Designing a minibinder against a DUF4240 domain-containing protein

An aspartate on one of the target's helices presents a negative charge amid methionines, a cysteine and an isoleucine. This site belongs to a DUF4240 domain-containing protein from Pseudomonadota, and a 64-residue minibinder meets it with its first and third helices. All structures and binding outcomes here are computational estimates, and none has been measured.

Target sequence: MLEKAISKRDAVTIATMLEAGLLYYKHYMCWVDERIMLEDEPDLWVLELAATKHTQTAITHLNSYAYSEPFEHFNLEACNDEFVASQWLRYKRNEISWATFLRECGEYTDGNYAREDCSYFYYMLNDIEDTDFSEKLEKTQCDEVKTRFDDVIQSIASKYNEFLPYLDKYRESYGA

Starting binder sequence: MLALNFRFRDEVVDNIKPDDTDDDILDAFEVFLRGIGDEEERRALRRYGSLVLAVVAEQRRQQQ

Predicted starting complex, target first:
């Protein structure tokens, strides 16, 4: 993905990973810098990302590219699945709690249907709250969500892994 | 070069004030460039920084 011309569909994926908080500027900054240094005519959105550390601004720039002319058709359910997968990965990385995963996915899918709607997540949240956050129920719910979203979780995990070398470069260049 | 790009963003881009003119921004950019001893690195950063500052300038004009 990252070493080739970025399709509008890929830009939607990256914008969604940013919106979910799975990515932020340290993941993309070295990547866009390298594109600018290597390409004769870098795309406008690449230059725009290089100019910002602000996540919402980066999302706006990626969406402006993705939804520009010539317009492309996106499977919106598939795009919205990628938010759920991104949040699931944040949970597995211990960045958010299971309750936060359920609440945020419920809020996002209320109006942005994934392969499941908001009630899928809110019913799980009600159930685990009723058990006072049982660890056994949390594992059961987590396994169910993983099974339901397995293909998109694997796809997003692979794309997230493509950013990790650039995160390492950022930390070596700036944090060292 | 990545380290220079980071310094450029910290010292030039992030320090742009709302009332800076385009000339104020270009003056700050030239000061930053003079601090680069290596000619090859200075030339590369001049290209990189000019591209980024053109985008910043356009965004500032659209906000006025």

Each candidate is made from the parent sequence, meaning the best design so far, and compared with it. Substitutions always refer to the binder.

What does one extra methylene do to a salt bridge? D14E lengthens a first-helix aspartate that pairs with K53, in a loop of the target.

Result: A large predicted loss, with no reliable placement of the binder. The charge is unchanged, so reach or flexibility may matter, though the contacts do not explain so large an effect.

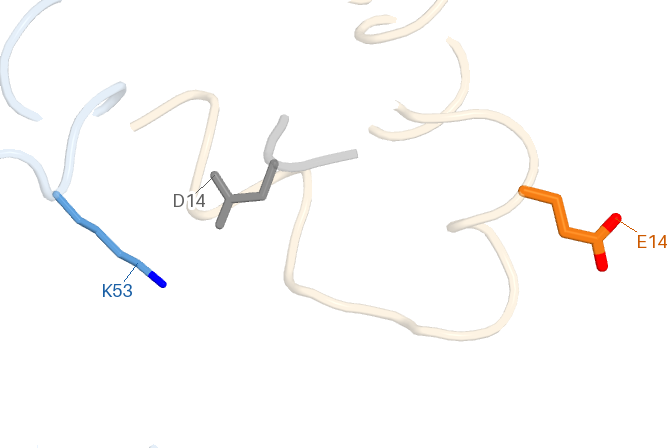
D14E near target K53, with the variant overlaid on the earlier pose; close-ups show old side chains in gray, new ones in orange and target residues in blue. The close-ups each come from a single predicted structure, whose polar contacts are dashed; a bond that most other predictions lack is treated as absent in the text.

Can methionine stand in for arginine? R9M replaces a first-helix residue that rests against target M29 and forms a salt bridge with D33, the target aspartate introduced above.

Result: The candidate is less likely to bind, by the model. M9 lies against target A51, and binder F6 picks up target M29. These nonpolar contacts apparently fail to repay the lost charge pair.

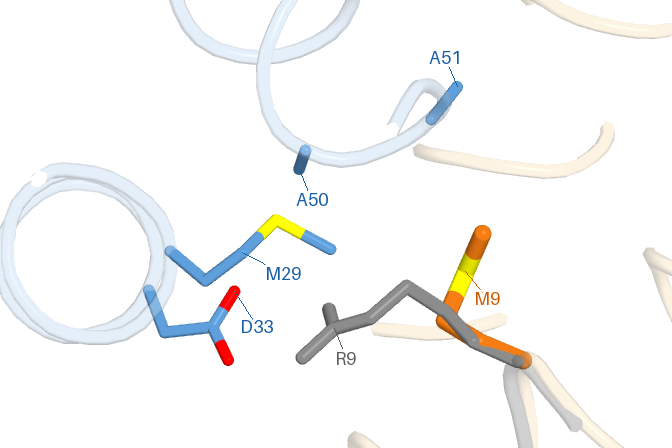
R9M with target M29, D33, A50 and A51.

What happens when F6P, L51H and V56M arrive together? In the first helix, F6 lies against target C30, Y170, S173 and Y174. In the third, L51 contacts target L47, and V56 only grazes target A51.

Result: The combination is computed to be strongly unfavorable, and no dependable complex emerges. Proline could distort the helix and histidine may suit a leucine neighbor poorly, but their effects cannot be separated.

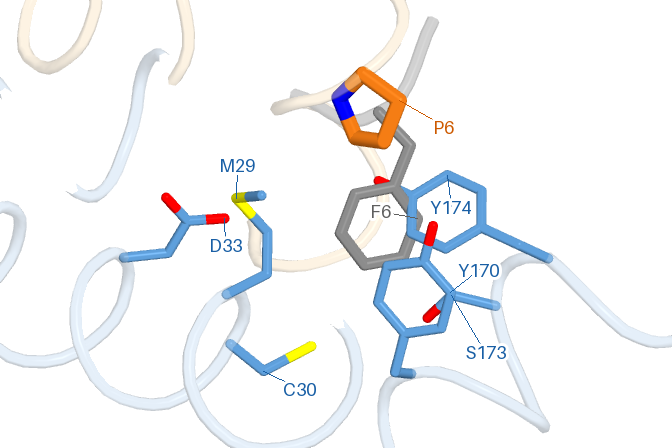
F6P with target C30, Y170, S173 and Y174.

How about F6A, R47Y and L51Q? These trim the ring facing the target's tyrosines, replace a third-helix arginine that hydrogen-bonds to the backbone of target I36 and E39, and put an amide beside target L47.

Result: Binding is much less likely, by the model, and the binder's position is uncertain. With contacts altered on both helices, no single substitution can be blamed.

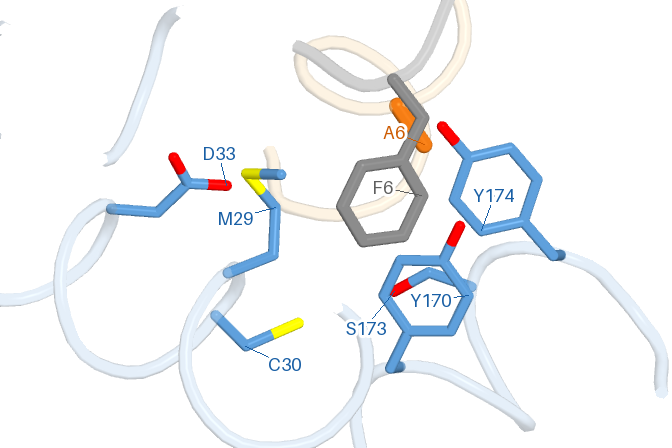
F6A with target C30, Y170, S173 and Y174.

Would a ring suit position 9? R9Y exchanges the arginine that meets target M29 and D33 for tyrosine.

Result: The predicted loss is large, and the model finds no convincing arrangement. Like methionine, tyrosine lacks the positive charge, and its rigid ring may also be harder to accommodate.

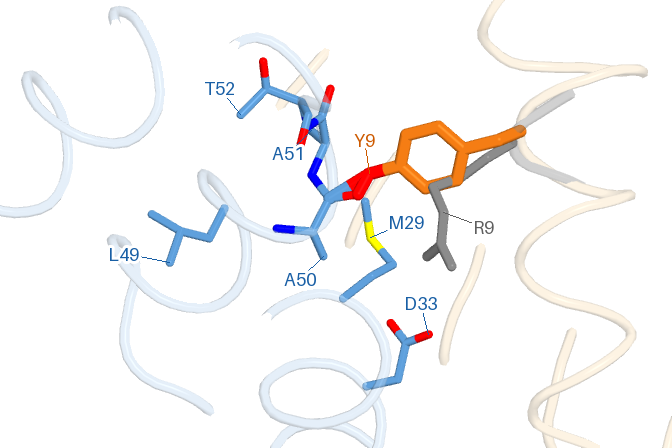
R9Y with target M29, D33, A50 and A51.

Is there room for a larger hydrophobic residue on the third helix? V55F enlarges a valine that sits against target L47 and E48.

Result: This is computed to be highly unfavorable, with no trustworthy bound structure. The ring probably needs more space than the target's helix leaves it.

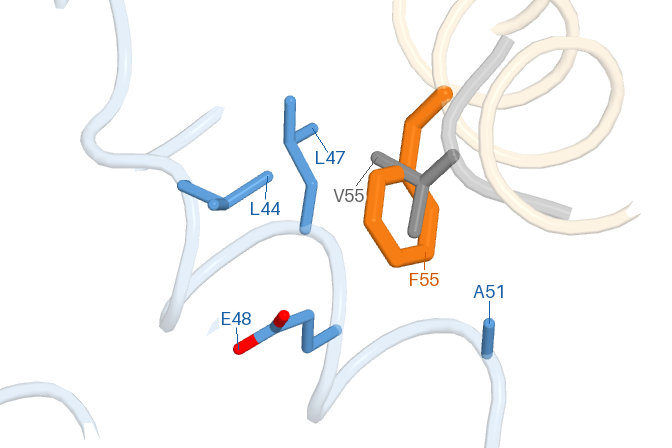
V55F with target L44, L47, E48 and A51.

What follows from F6V, R9D and V52A? They shrink the residue beside the target's tyrosines, reverse the charge facing target D33, and shorten a third-helix valine that touches target A51.

Result: A large predicted loss, without a well-defined complex. Repulsion between binder D9 and target D33 is plausible, although the other substitutions may contribute.

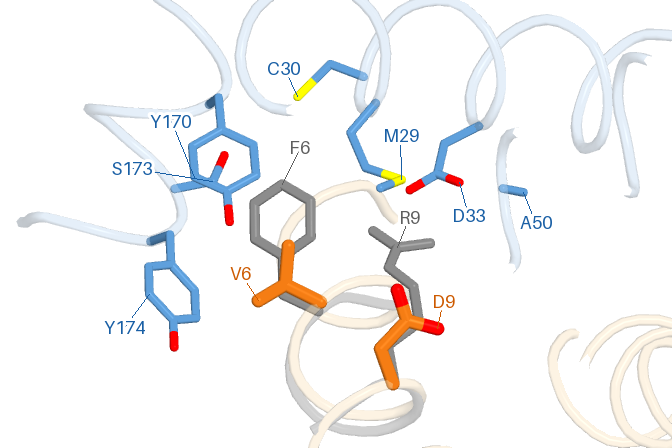
F6V and R9D overlaid on the earlier pose, with target M29, D33, Y170 and Y174.

How does R9M behave alongside D10Y and Q59N? Binder R9 pairs with target D33, and its neighbor D10 with target K53. Q59, late in the third helix, just brushes target E48 and H61.

Result: The candidate is far less likely to bind, by the model, and cannot be placed reliably. R9M alone costs less, so the additions seem to deepen the loss, perhaps by removing another salt bridge.

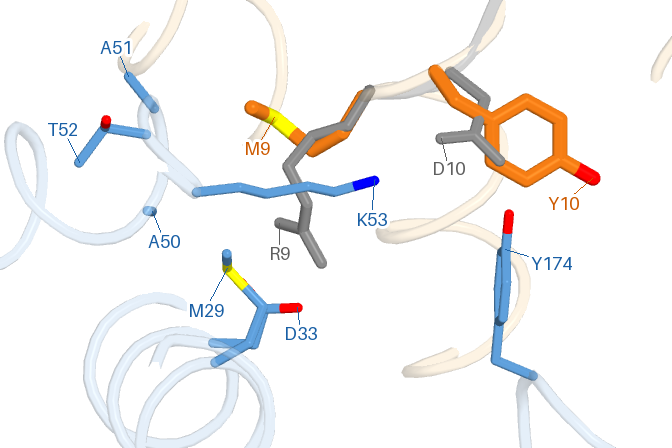
D10Y and R9M overlaid on the earlier pose, with target M29, D33, K53 and Y174.

Can position 52 be polar? V52N puts an amide in place of the valine resting on target A51.

Result: The substitution is computed to be unfavorable. N52 makes only glancing contact with target A50 and A51, although binder R9 gains a hydrogen bond to the backbone of A50. An alanine's methyl group probably offers an amide little.

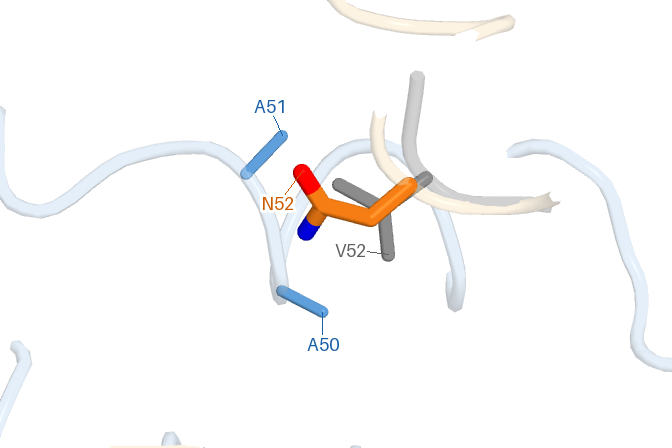
V52N with target A50 and A51.

Does a residue away from the interface matter? A57M lengthens a third-helix alanine that has no persistent contact with the target.

Result: A predicted gain, and this candidate becomes the parent sequence. M57 has no lasting target contact either, so the contacts do not explain the result. An effect on the binder's own packing is possible.

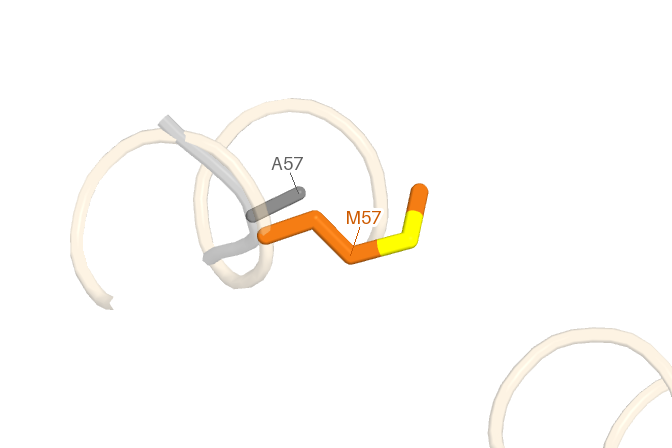
A57M, with no target residue close enough to be drawn.

What would a charge do at position 51? In the new parent sequence, L51 nestles against target P42 and L47, and L51E makes it a glutamate.

Result: The model makes binding much less likely. E51 keeps target L47 but loses P42, and holding a carboxylate against this nonpolar patch is probably costly.

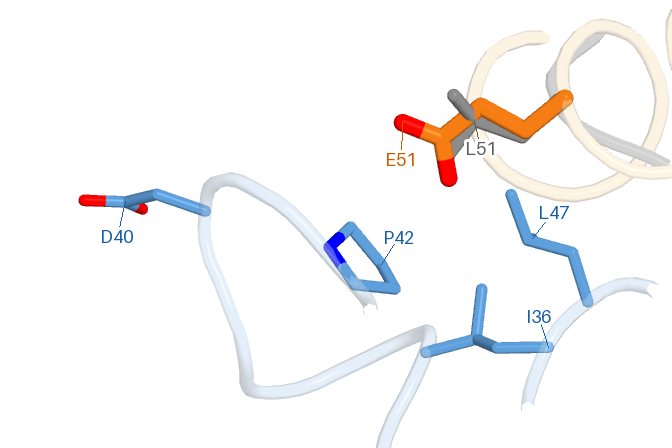
L51E with target I36, D40, P42 and L47.

And an aromatic residue there? L51Y offers tyrosine to target P42 and L47 in place of leucine.

Result: The predicted loss is large, and no credible placement remains. Together with the glutamate result, this suggests that the patch prefers a nonpolar side chain of about leucine's size.

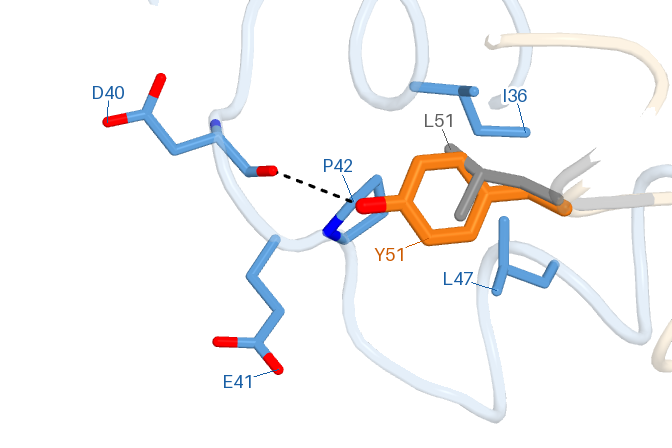
L51Y with target I36, D40, P42 and L47.

How much separates an amide from an acid? N5D changes a first-helix asparagine that touches and hydrogen-bonds to target D33.

Result: It is computed to be strongly unfavorable. D5 has no steady hold on the target, binder L2 loses target C30 and D33, and binder D10 loses its hydrogen bond to target Y174. Like charges probably push this helix away.

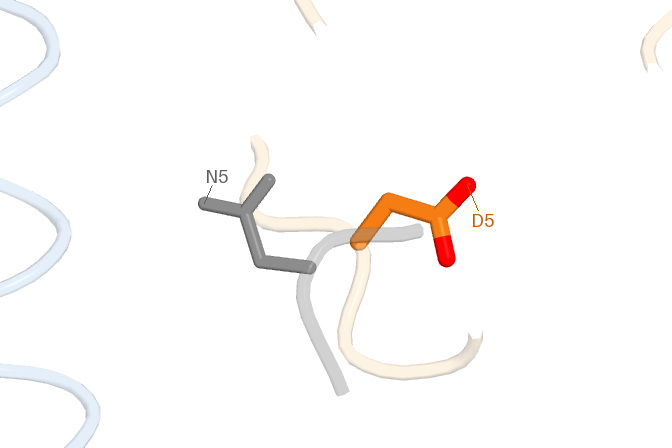
N5D, with the old binder overlaid on the new pose and no target residue close enough to be drawn.

What does proline do at position 10? D10P replaces an aspartate that, in this parent sequence, hydrogen-bonds to target Y174.

Result: A large predicted loss. P10 hardly reaches Y174, binder L2 loses target C30, and binder F6 loses target Y170, although binder Y48 gains target M37. Proline removes the side-chain hydrogen bond and may also bend the helix.

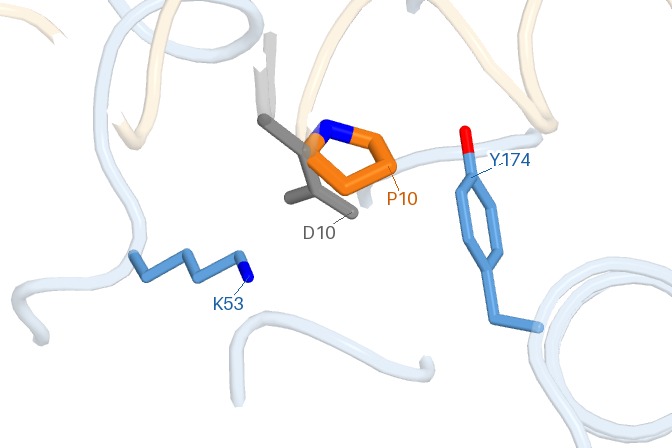
D10P with target K53 and Y174.

How does R47Y fare on its own? The arginine now hydrogen-bonds to the backbone of target I36, E39 and D40, where a helix gives way to a loop.

Result: The candidate is far less likely to bind, by the model. Y47 still bonds to the backbone of E39 and D40 but merely rests against I36, while binder Y48 gains target M37. Arginine's positive charge and multiple hydrogen-bond donors probably suit this acidic loop better.

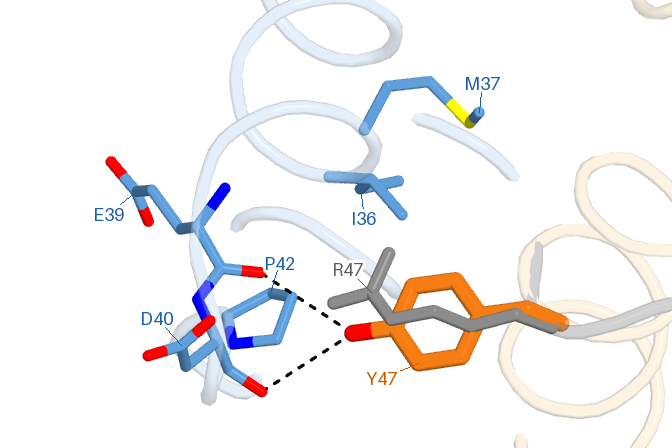
R47Y with target I36, M37, E39 and D40.

What about a small polar residue at position 6? F6N replaces the ring lying against target C30, Y170, S173 and Y174.

Result: The substitution is computed to be favorable and joins the parent sequence. N6 stays against both tyrosines and hydrogen-bonds to S173. Binder L2, A3 and D10 gain packing with target M37, S173 and Y174 respectively, while L2 loses target D33 and binder N5 loses its hydrogen bond to it. The new polar bond and a reseated helix may outweigh those losses.

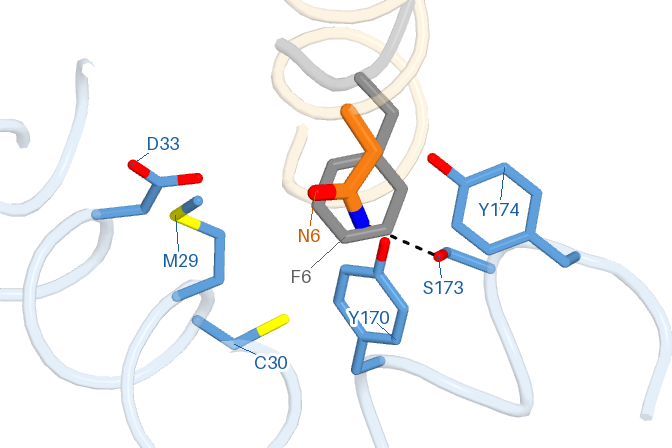
F6N with target C30, Y170, S173 and Y174.

What would a positive charge do at position 5? N5K puts lysine where asparagine now simply leans on target D33.

Result: A large predicted loss, with no dependable bound arrangement. Opposite charges might be expected to attract, but lysine may be too long for a spot already attended by binder R9 and Y48.

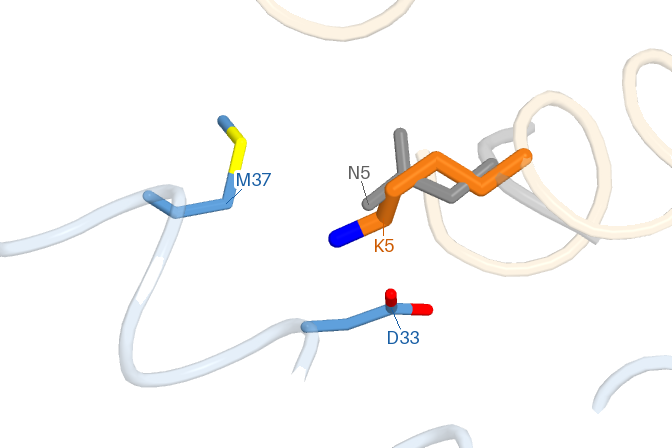
N5K with target D33 and M37.

What comes of N5S with F29L and S50E? Binder N5 touches target D33, while F29 in the second helix and S50 in the third have no regular target contact.

Result: This candidate is more likely to bind, by the model, and all three substitutions are carried forward. S5 touches and hydrogen-bonds to D33, binder L2 regains D33, and binder V52 loses target A51. L29 and E50 stay clear of the target. A short, neutral donor plausibly suits the aspartate, but serine is not tested alone and cannot take the credit.

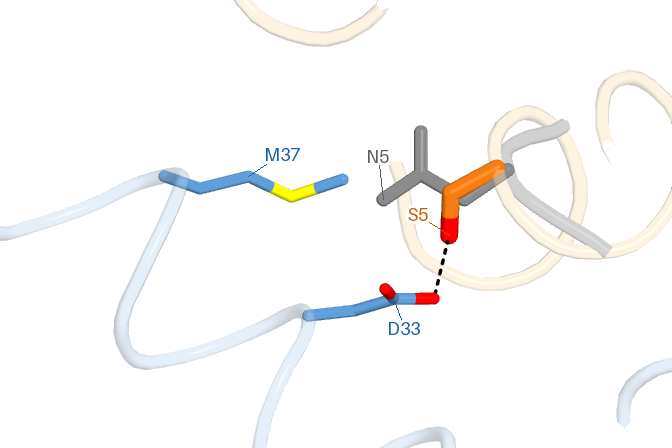
N5S with target D33 and M37.

How do M1F, L2M and D14V work together? M1, in the binder's opening loop, touches target M37. L2 lies against target C30, D33, M37 and K169, and D14 pairs with target K53.

Result: A predicted loss. F1 keeps M37, and M2 keeps C30 and D33 but trades M37 and K169 for target E34. V14 makes no sustained contact, and binder S5 stops packing against D33. Either the missing salt bridge or the altered packing could be responsible.

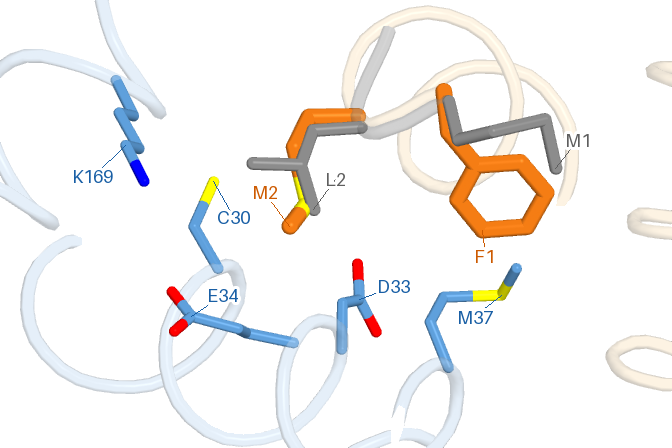
L2M and M1F with target C30, D33, E34, M37 and K169.

The best design carries N5S, F6N, F29L, S50E and A57M. It shows a large predicted gain over the starting binder, and its interface is modelled with confidence.

Final binder sequence: MLALSNRFRDEVVDNIKPDDTDDDILDALEVFLRGIGDEEERRALRRYGELVLAVVMEQRRQQQ

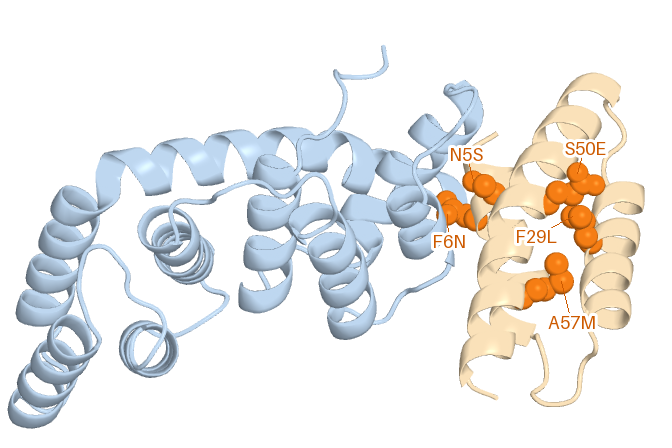
The whole final complex, with the target in pale blue, the binder in pale orange and side chains that differ from the start as orange spheres.

What, then, does this target want from a binder? Around target D33, the predictions favor arginine at binder position 9 and a small, neutral hydrogen-bond donor at 5. Binder Y48 also bonds to D33 and covers target I36 and M37, though it is never varied. At position 6 the model prefers asparagine to phenylalanine, reaching target S173 beside Y170 and Y174. Binder D10 and D14 meet target K53, with D10 also bonding to Y174, while M1 and L2 supply nonpolar contacts at the binder's tip.

Along the third helix, the predictions favor arginine at 47 for the backbone of the target's acidic loop, leucine at 51 for target P42 and L47, and valine at 52 and 55. Methionine at 57 is favored without touching the target. They weigh against aspartate or lysine at 5, proline at 10, glutamate at 14 or 51, asparagine at 52, loss of either interface arginine, and aromatic rings at 9, 47, 51 or 55.